Target, a DUF1194 domain-containing protein from Paracoccaceae: MIPCRKRPASRRIAGWGVCMRVDLMRGGILGTLGLSLVVGTQQVQACDLALVLAVDVSASISPTEYDLQMRGLADALLDPEISEALQANQAALTLVQWSGSSRQVVSIDWRRVLSEADMAGFSEMVNNTDRAWQIYSTAVGEALLFSDALFAEVPDCLRRVIDVSGDGLSNEGLKAHKARDEVVSRGTTINGLAIETSISGLTRYFEDAVTGGPGAFVETAETYASYPEAIRRKLLREVIKPAF

Starting binder, a 69-residue minibinder: MEELKKRIFEKYKDSSDEREVTKAIQEEVFEYFMEELAKDGGGDPSELYDRFEDFMFEFFPEFFKEKKK

Predicted starting complex, target first:
């Protein structure tokens, strides 16, 4: 029964499958050809930037303010300079919503943005993202750790950047500055957008406790009305390589 | 710190809008700690941020638990 003959049905695993499976192991080298394509770990084109867009949806944020954030972000991604820079970086983008200590969700899975059509598609997905939660606390530490863990899905990207926006202080979960230090120690950069609608010193809090890593910065939006321009400035700084 | 907790609780315990209460408490606590930082002058600000986060993480759950009583 042995030898070659078979066995059948392939499922043969058996059955169908044993001689063919041997050939399939060699053809698994062919499928390694496909596996080389699927080692498509080699299919990961050069990626200069992986960017997690981490959007605060905690209880302090009104429905109108959520819409301003999402529209502002979607519009900024279509800015010609930002769009071209993301494509030149062969960037990977993902979108995360976060609020309380157990409330983090990937709203848009990792996407490579290699063309204008890719950028337009990602921007449309941002615009169509429904708010995940409305009533939970602000757990910055968990948001940072959750976001950093997503980079395991894009291991070949040179720069790992978390873009975190928020309008409030951390009030639940892990201490923000400790989570920030852990994330930064792994080689991730954290940039912040501080929305100073009720806390005028929020930029300093973000600088001291939330952001860090190579080239980290905080952009300030004085109100939600100024968020669209602030997120545009922030993304531009994140995606254009500094001359310095 | 117990004075700050009592003041905030008395001020907001009867408010019904949790979003506005959350914003108001955050602002008031932050202003308190920024005043303490200003008094500290040349001190180590990281210790103040540790105390700030300790306060926030302890007080916020307590406030909403007590308010619901």
């Amino acid at each position: 029964m042995i030898p070659c003959r078979k066995r059948p049905a392939s499922r043969r695993i058996a059955g169908w499958g044993v001689c063919m499976r041997v050939d399939l192991m060699r053809g698994g080298i062919l499928g390694t050809l496909g596996l080389s394509l699927v080692v498509g770990t080699q299919q990961v084109q050069a990626c200069d930037l992986a960017l997690v867009l981490a959007v605060d949806v905690s209880a302090s944020i009104s429905p109108t303010e959520y819409d301003l954030q999402m529209r502002g972000l979607a519009d900024a991604l279509l800015d010609p300079e930002i769009s071209e820079a993301l494509q030149a970086n062969q960037a990977a983008l993902t979108l995360v919503q976060w609020s309380g200590s157990s409330r983090q969700v990937v709203s848009i899975d990792w996407r490579r943005v290699l063309s204008e059509a890719d950028m337009a598609g990602f921007s449309e997905m941002v615009n169509n993202t429904d708010r995940a939660w409305q009533i939970y606390s602000t757990a910055v530490g968990e948001a940072l750790l959750f976001s950093d863990a997503l980079f395991a899905e894009v291991p070949d990207c040179l720069r790992r950047v978390i873009d975190v926006s928020g309008d409030g202080l951390s009030n639940e979960g892990l201490k923000a500055h400790k989570a920030r230090d852990e994330v930064v120690s792994r080689g991730t950069t954290i940039n912040g957008l501080a929305i100073e609608t009720s806390i005028s010193g929020l930029t300093r809090y973000f600088e001291d406790a939330v952001t860090g890593g190579p080239g980290a910065f905080v952009e300030t939006a004085e109100t939600y009305a100024s968020y669209p321009e602030a997120i545009r400035r922030k993304l531009l700084r994140e995606v254009i390589k500094p001359a310095f | 710190m117990e004075e700050l907790k009592k003041r905030i609780f008395e001020k907001y315990k009867d408010s019904s809008d949790e979003r506005e209460v959350t914003k108001a408490i955050q602002e008031e606590v932050f202003e308190y700690f920024m005043e303490e930082l200003a008094k500290d002058g040349g001190g180590d600000p990281s210790e103040l941020y540790d105390r700030f986060e300790d306060f926030m993480f302890e007080f916020f759950p307590e406030f909403f638990k007590e308010k619901k009583k």

The binder's second helix lay against target S60, S62 and E65 and a largely nonpolar patch around L169, I199 and Y205. Its third helix met the target loop from L169 to K175, along with H177, Y205 and D208. All structures and outcomes here were computed predictions, not laboratory measurements. Each trial mutated the parent, the best binder up to that point.

Trial 1 made K23P and D50E. In the second helix, K23 had hydrogen-bonded to target S60 and formed a salt bridge with E65; in the third, D50 had hydrogen-bonded to H177. The variant was predicted to be a poorer binder than the parent. No reliable pose emerged, perhaps because proline both removed the charge and disturbed the helix.

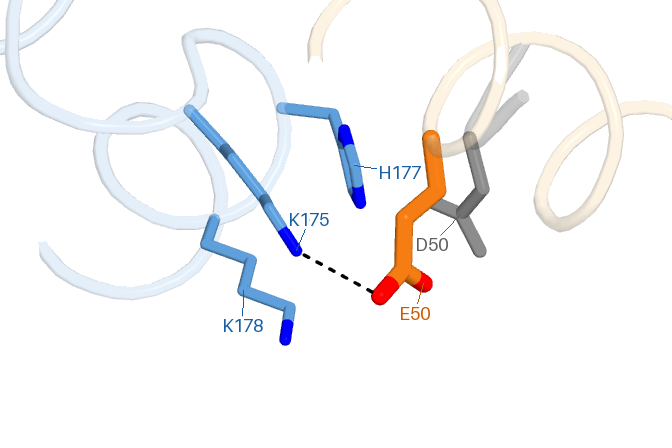
D50E near target K175, H177 and K178, with the old side chain gray, the new one orange and target residues blue. These views use one predicted model apiece and draw its polar contacts as dashes; the text counts only contacts that most of the models share.

Trial 2 made F52L alone, at a third-helix position resting on target L169. The swap gave a stronger binder in the model and became the parent. L52 kept the contact, while binder M56 gained L169 and Q26 reached G168. The smaller leucine probably let its neighbors settle closer.

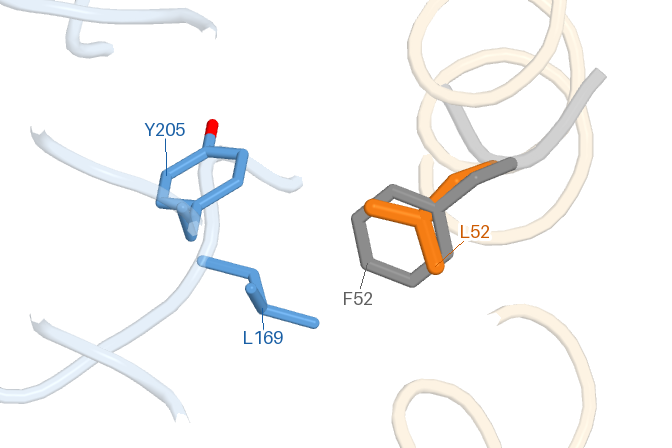
F52L beside target L169 and Y205.

Trial 3 combined P45D and E53F in the third helix. P45 had grazed target D208, and E53 had hydrogen-bonded to Y205 and the A176 backbone. The computed verdict was greatly reduced binding, with no dependable pose. Aspartate may have repelled D208, or phenylalanine may have crowded a polar spot.

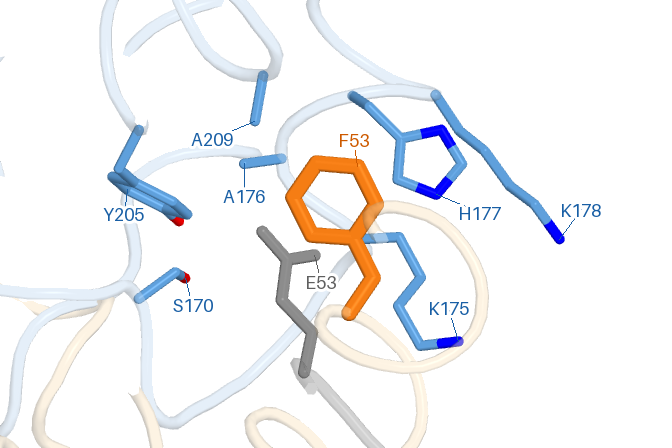
E53F laid onto the earlier design's pose, with target K175, A176, H177 and Y205.

Trial 4 made R19L and L52M. In the second helix, R19 had hydrogen-bonded to the target A59 backbone and touched S60 and S62; L52 had touched L169. The variant was modelled to engage about as strongly as the parent, which stayed. L19 retained only S60, while M52 added Y205, so loss and gain may have cancelled.

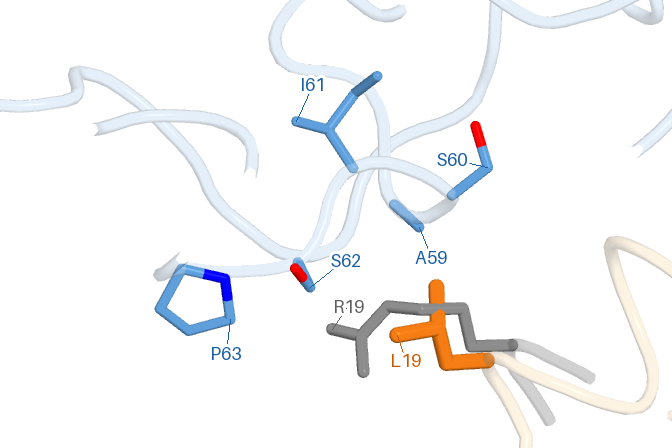
R19L beside target A59, S60 and S62.

Trial 5 made Y49L and M56T in the third helix. Y49 had lain against target Y205 and hydrogen-bonded to D208, and M56 had covered L169 and N171. Predicted affinity fell sharply, and the binder could not be placed reliably. Leucine lacked tyrosine's ring and hydroxyl, and threonine is short and poorly suited to helices; either could have mattered.

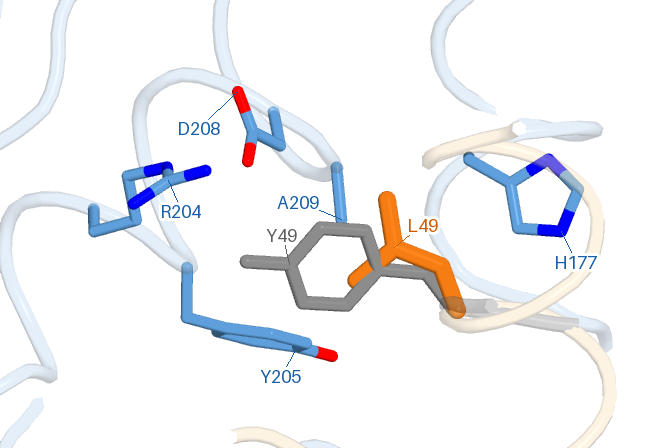
Y49L near target H177, Y205 and D208.

Trial 6 paired E27Q with F60L. Second-helix E27 had hydrogen-bonded to target S200, and third-helix F60 had touched N171. The result was likely on par with the parent and was not kept. Q27 still bonded to the S200 backbone and L60 still met N171, suggesting that neither charge nor ring was essential.

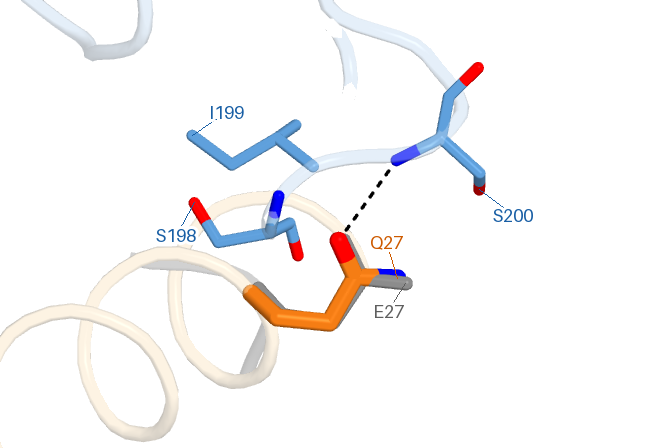
E27Q beside target S198, I199 and S200.

Trial 7 made E53N and F57M. E53 had bonded to target A176 and Y205, while third-helix F57 had spread along S170 through K175. These swaps left a weaker predicted binder. N53 touched only K175, and M57 only E172 and G173. The thinner contact was a possible cause, though an uncertain one, since contacts can be lost without cost.

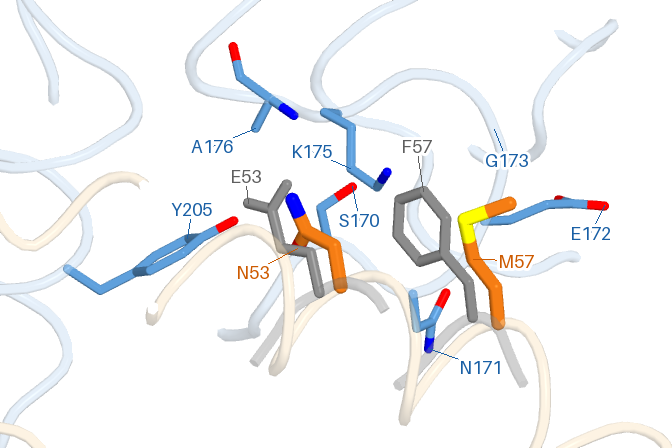
F57M and E53N along target S170 to G173, K175, A176 and Y205.

Trial 8 made F30N and E53A. Second-helix F30 had covered target L169, I199 and G201, and E53 again had its bonds to A176 and Y205. The computed verdict was essentially unchanged binding, so the parent stayed. N30 kept L169 and I199, A53 touched only K175, and binder L37 gained R204. Evidently the E53 hydrogen bonds were dispensable here, so their loss alone hardly explained trial 7.

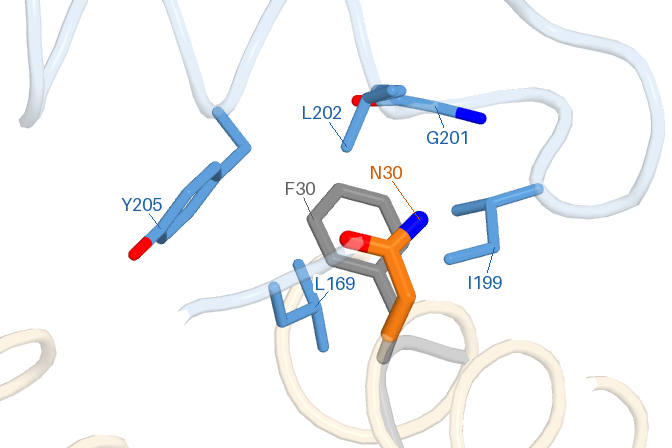
F30N beside target L169, I199 and G201.

Trial 9 made K23R and S46N. K23 had paired with target E65 and touched S198, while third-helix S46 had barely reached H177. The variant engaged more strongly in the prediction and became the parent. R23 bridged both E65 and D167 and bonded to the S60 backbone, and N46 settled against H177. Arginine's broad, charged tip plausibly suited the paired acids, although N46 may have shared the credit.

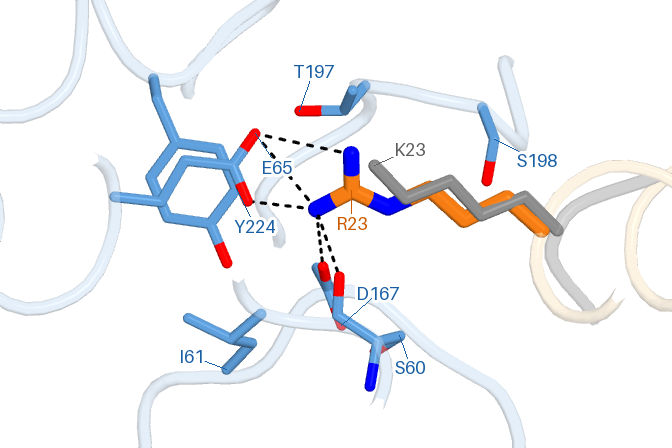
K23R among target S60, E65, D167 and S198.

Trial 10 made Q26S and F30Y in the second helix. Q26 had hydrogen-bonded to the target L169 backbone and touched G168 and I199; F30 had covered L169, I199 and G201. The pair reduced modelled affinity. S26 lost the hydrogen bond, and Y30 bonded to the G201 backbone but left I199. Serine was perhaps too short, or the added hydroxyl displaced the ring.

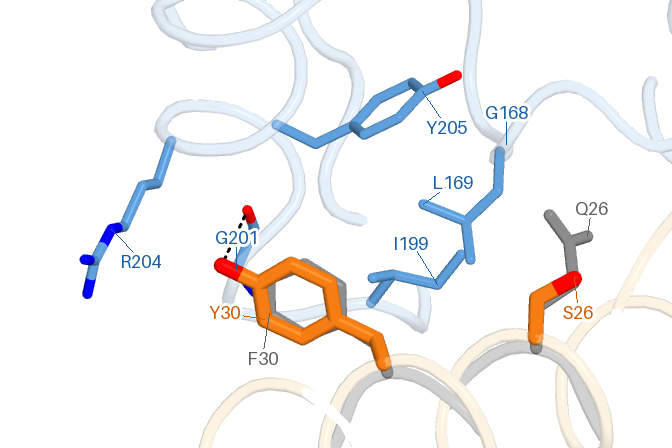
F30Y and Q26S near target G168, L169, I199 and G201.

Trial 11 made Q26T and Y49I. Q26 had bonded to the target L169 backbone, and Y49 to D208 while touching Y205 and A209. This was likely a far poorer binder than the parent. Both replacements still touched the target, but both hydrogen bonds were gone. Together with trials 5 and 10, this suggested a need for long side chains with polar tips, although neither position was tested alone.

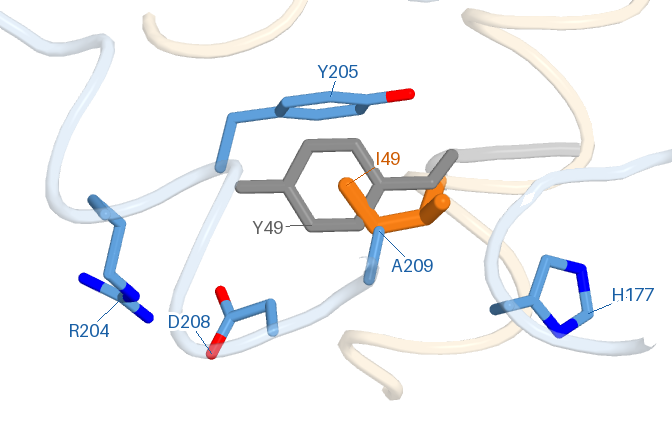
Y49I beside target H177, Y205, D208 and A209.

Trial 12 made M34F and E53D. Second-helix M34 had brushed target R204, and E53 had bonded to A176 and Y205. The swaps left a roughly equal binder by prediction and were not retained. F34 lay against R204, and D53 kept the A176 bond but lost Y205. Position 53 again appeared to tolerate a smaller residue.

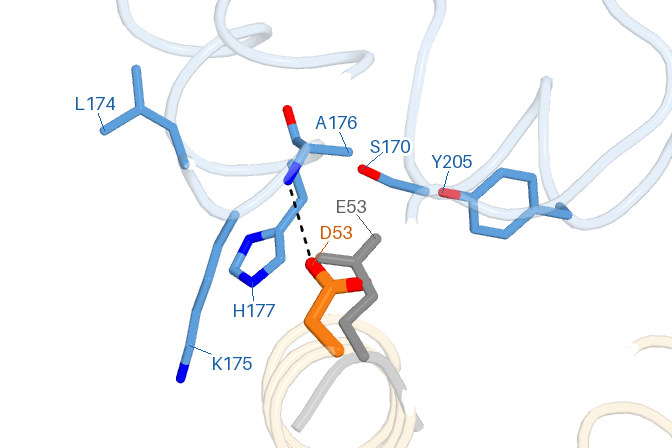
E53D near target K175, A176 and Y205.

Trial 13 made R19E and R23Y. R19 had bonded to the backbones of target A59 and S60, and R23 had bridged E65 and D167. The computed verdict was much weaker binding. E19 scarcely met S60, and Y23 hydrogen-bonded to S60 and D167 but could form no salt bridges. Trading positive charge for negative near these acids probably hurt.

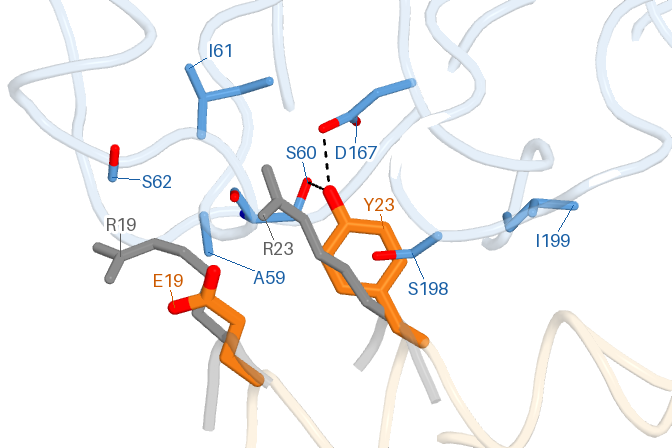
R23Y and R19E near target A59, S60, S62 and D167.

Trial 14 made M56L and F60L. M56 had covered target L169 and N171, while F60 now only grazed N171. The variant was predicted to engage more strongly and became the parent. L56 kept the same partners and L60 met N171 more fully, though binder D50 lost its salt bridge to K175. Because F60L had accompanied no gain in trial 6, a snugger fit of L56 was a plausible but unproven cause.

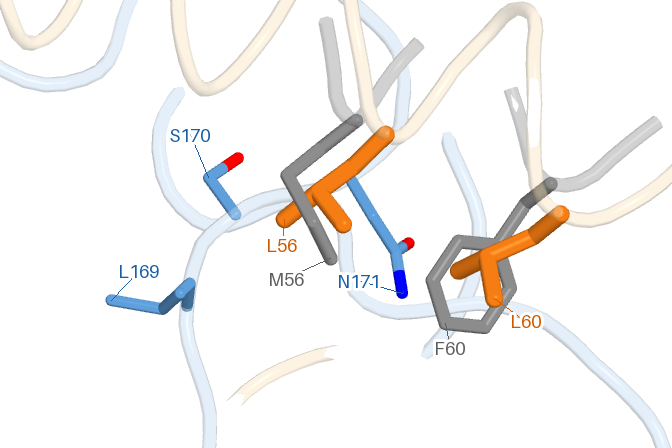
M56L and F60L against target L169, S170 and N171.

Trial 15 made E27Q and F57S. In this parent, E27 had touched target I199, and F57 had touched N171 and E172. Predicted affinity rose, and both mutations were carried forward. Each new residue only skimmed the target, while binder N46 gained a hydrogen bond to the D208 backbone. The local contacts did not explain the gain, but the result argued against a need for bulk at 57.

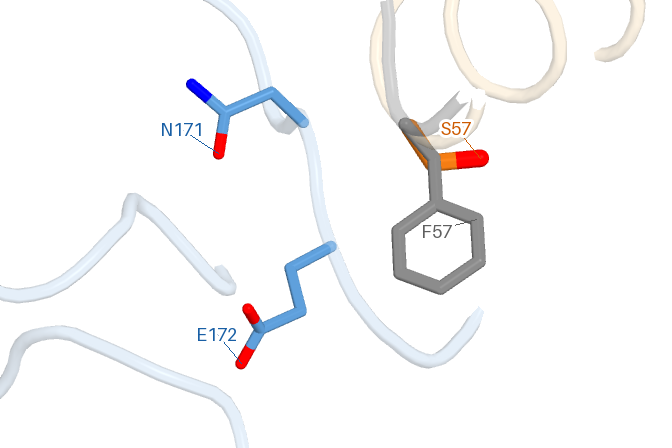
F57S beside target N171 and E172.

Trial 16 made R19T and N46D. R19 had bonded to the target A59 and S60 backbones, and N46 had touched H177 and bonded to the D208 backbone. The variant was likely a poorer binder than the parent. T19 kept the A59 bond but lost the one to S60, and D46 retained only H177. Since leucine had been tolerated at 19, suspicion fell more on aspartate, which cannot donate asparagine's hydrogen bond and brought negative charge near D208.

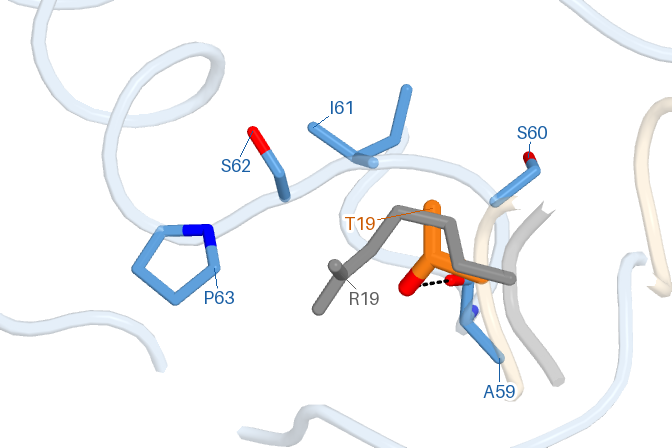
R19T beside target A59, S60 and S62.

The best design came from trial 15 and carried K23R, E27Q, S46N, F52L, M56L, F57S and F60L. Its interface was modelled with confidence, and it was predicted to bind far better than the start.

Final binder: MEELKKRIFEKYKDSSDEREVTRAIQQEVFEYFMEELAKDGGGDPNELYDRLEDFLSEFLPEFFKEKKK

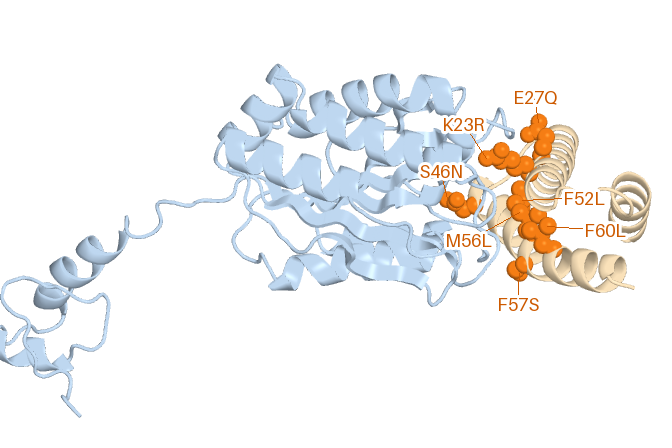
The whole final complex, with the target pale blue, the binder pale orange and side chains that differ from the start as orange spheres.

Most mutations came in pairs, so the preferences at single positions remained inferences. The predictions favored arginine at binder 23, facing target E65 and D167, and tyrosine at 49, against Y205 and D208. They favored leucines at 52, 56 and 60 along target L169 and N171, glutamine at 26 bonding to that same loop, and asparagine at 46 by H177 and D208. R19 at the S60 loop and F30 over L169 and I199 completed the interface, although both could be replaced in some pairings. Position 53 accepted smaller residues, and serine sufficed at 57.

The predictions counseled against proline or tyrosine at 23, shorter side chains at 26, aliphatic ones at 49, phenylalanine at 53 and threonine at 56. They also disfavored new acids at 19, 45 or 46, near the target's own acidic residues. Overall, they favored compact nonpolar packing around target L169, flanked by side chains able to donate hydrogen bonds to its acids and exposed backbone.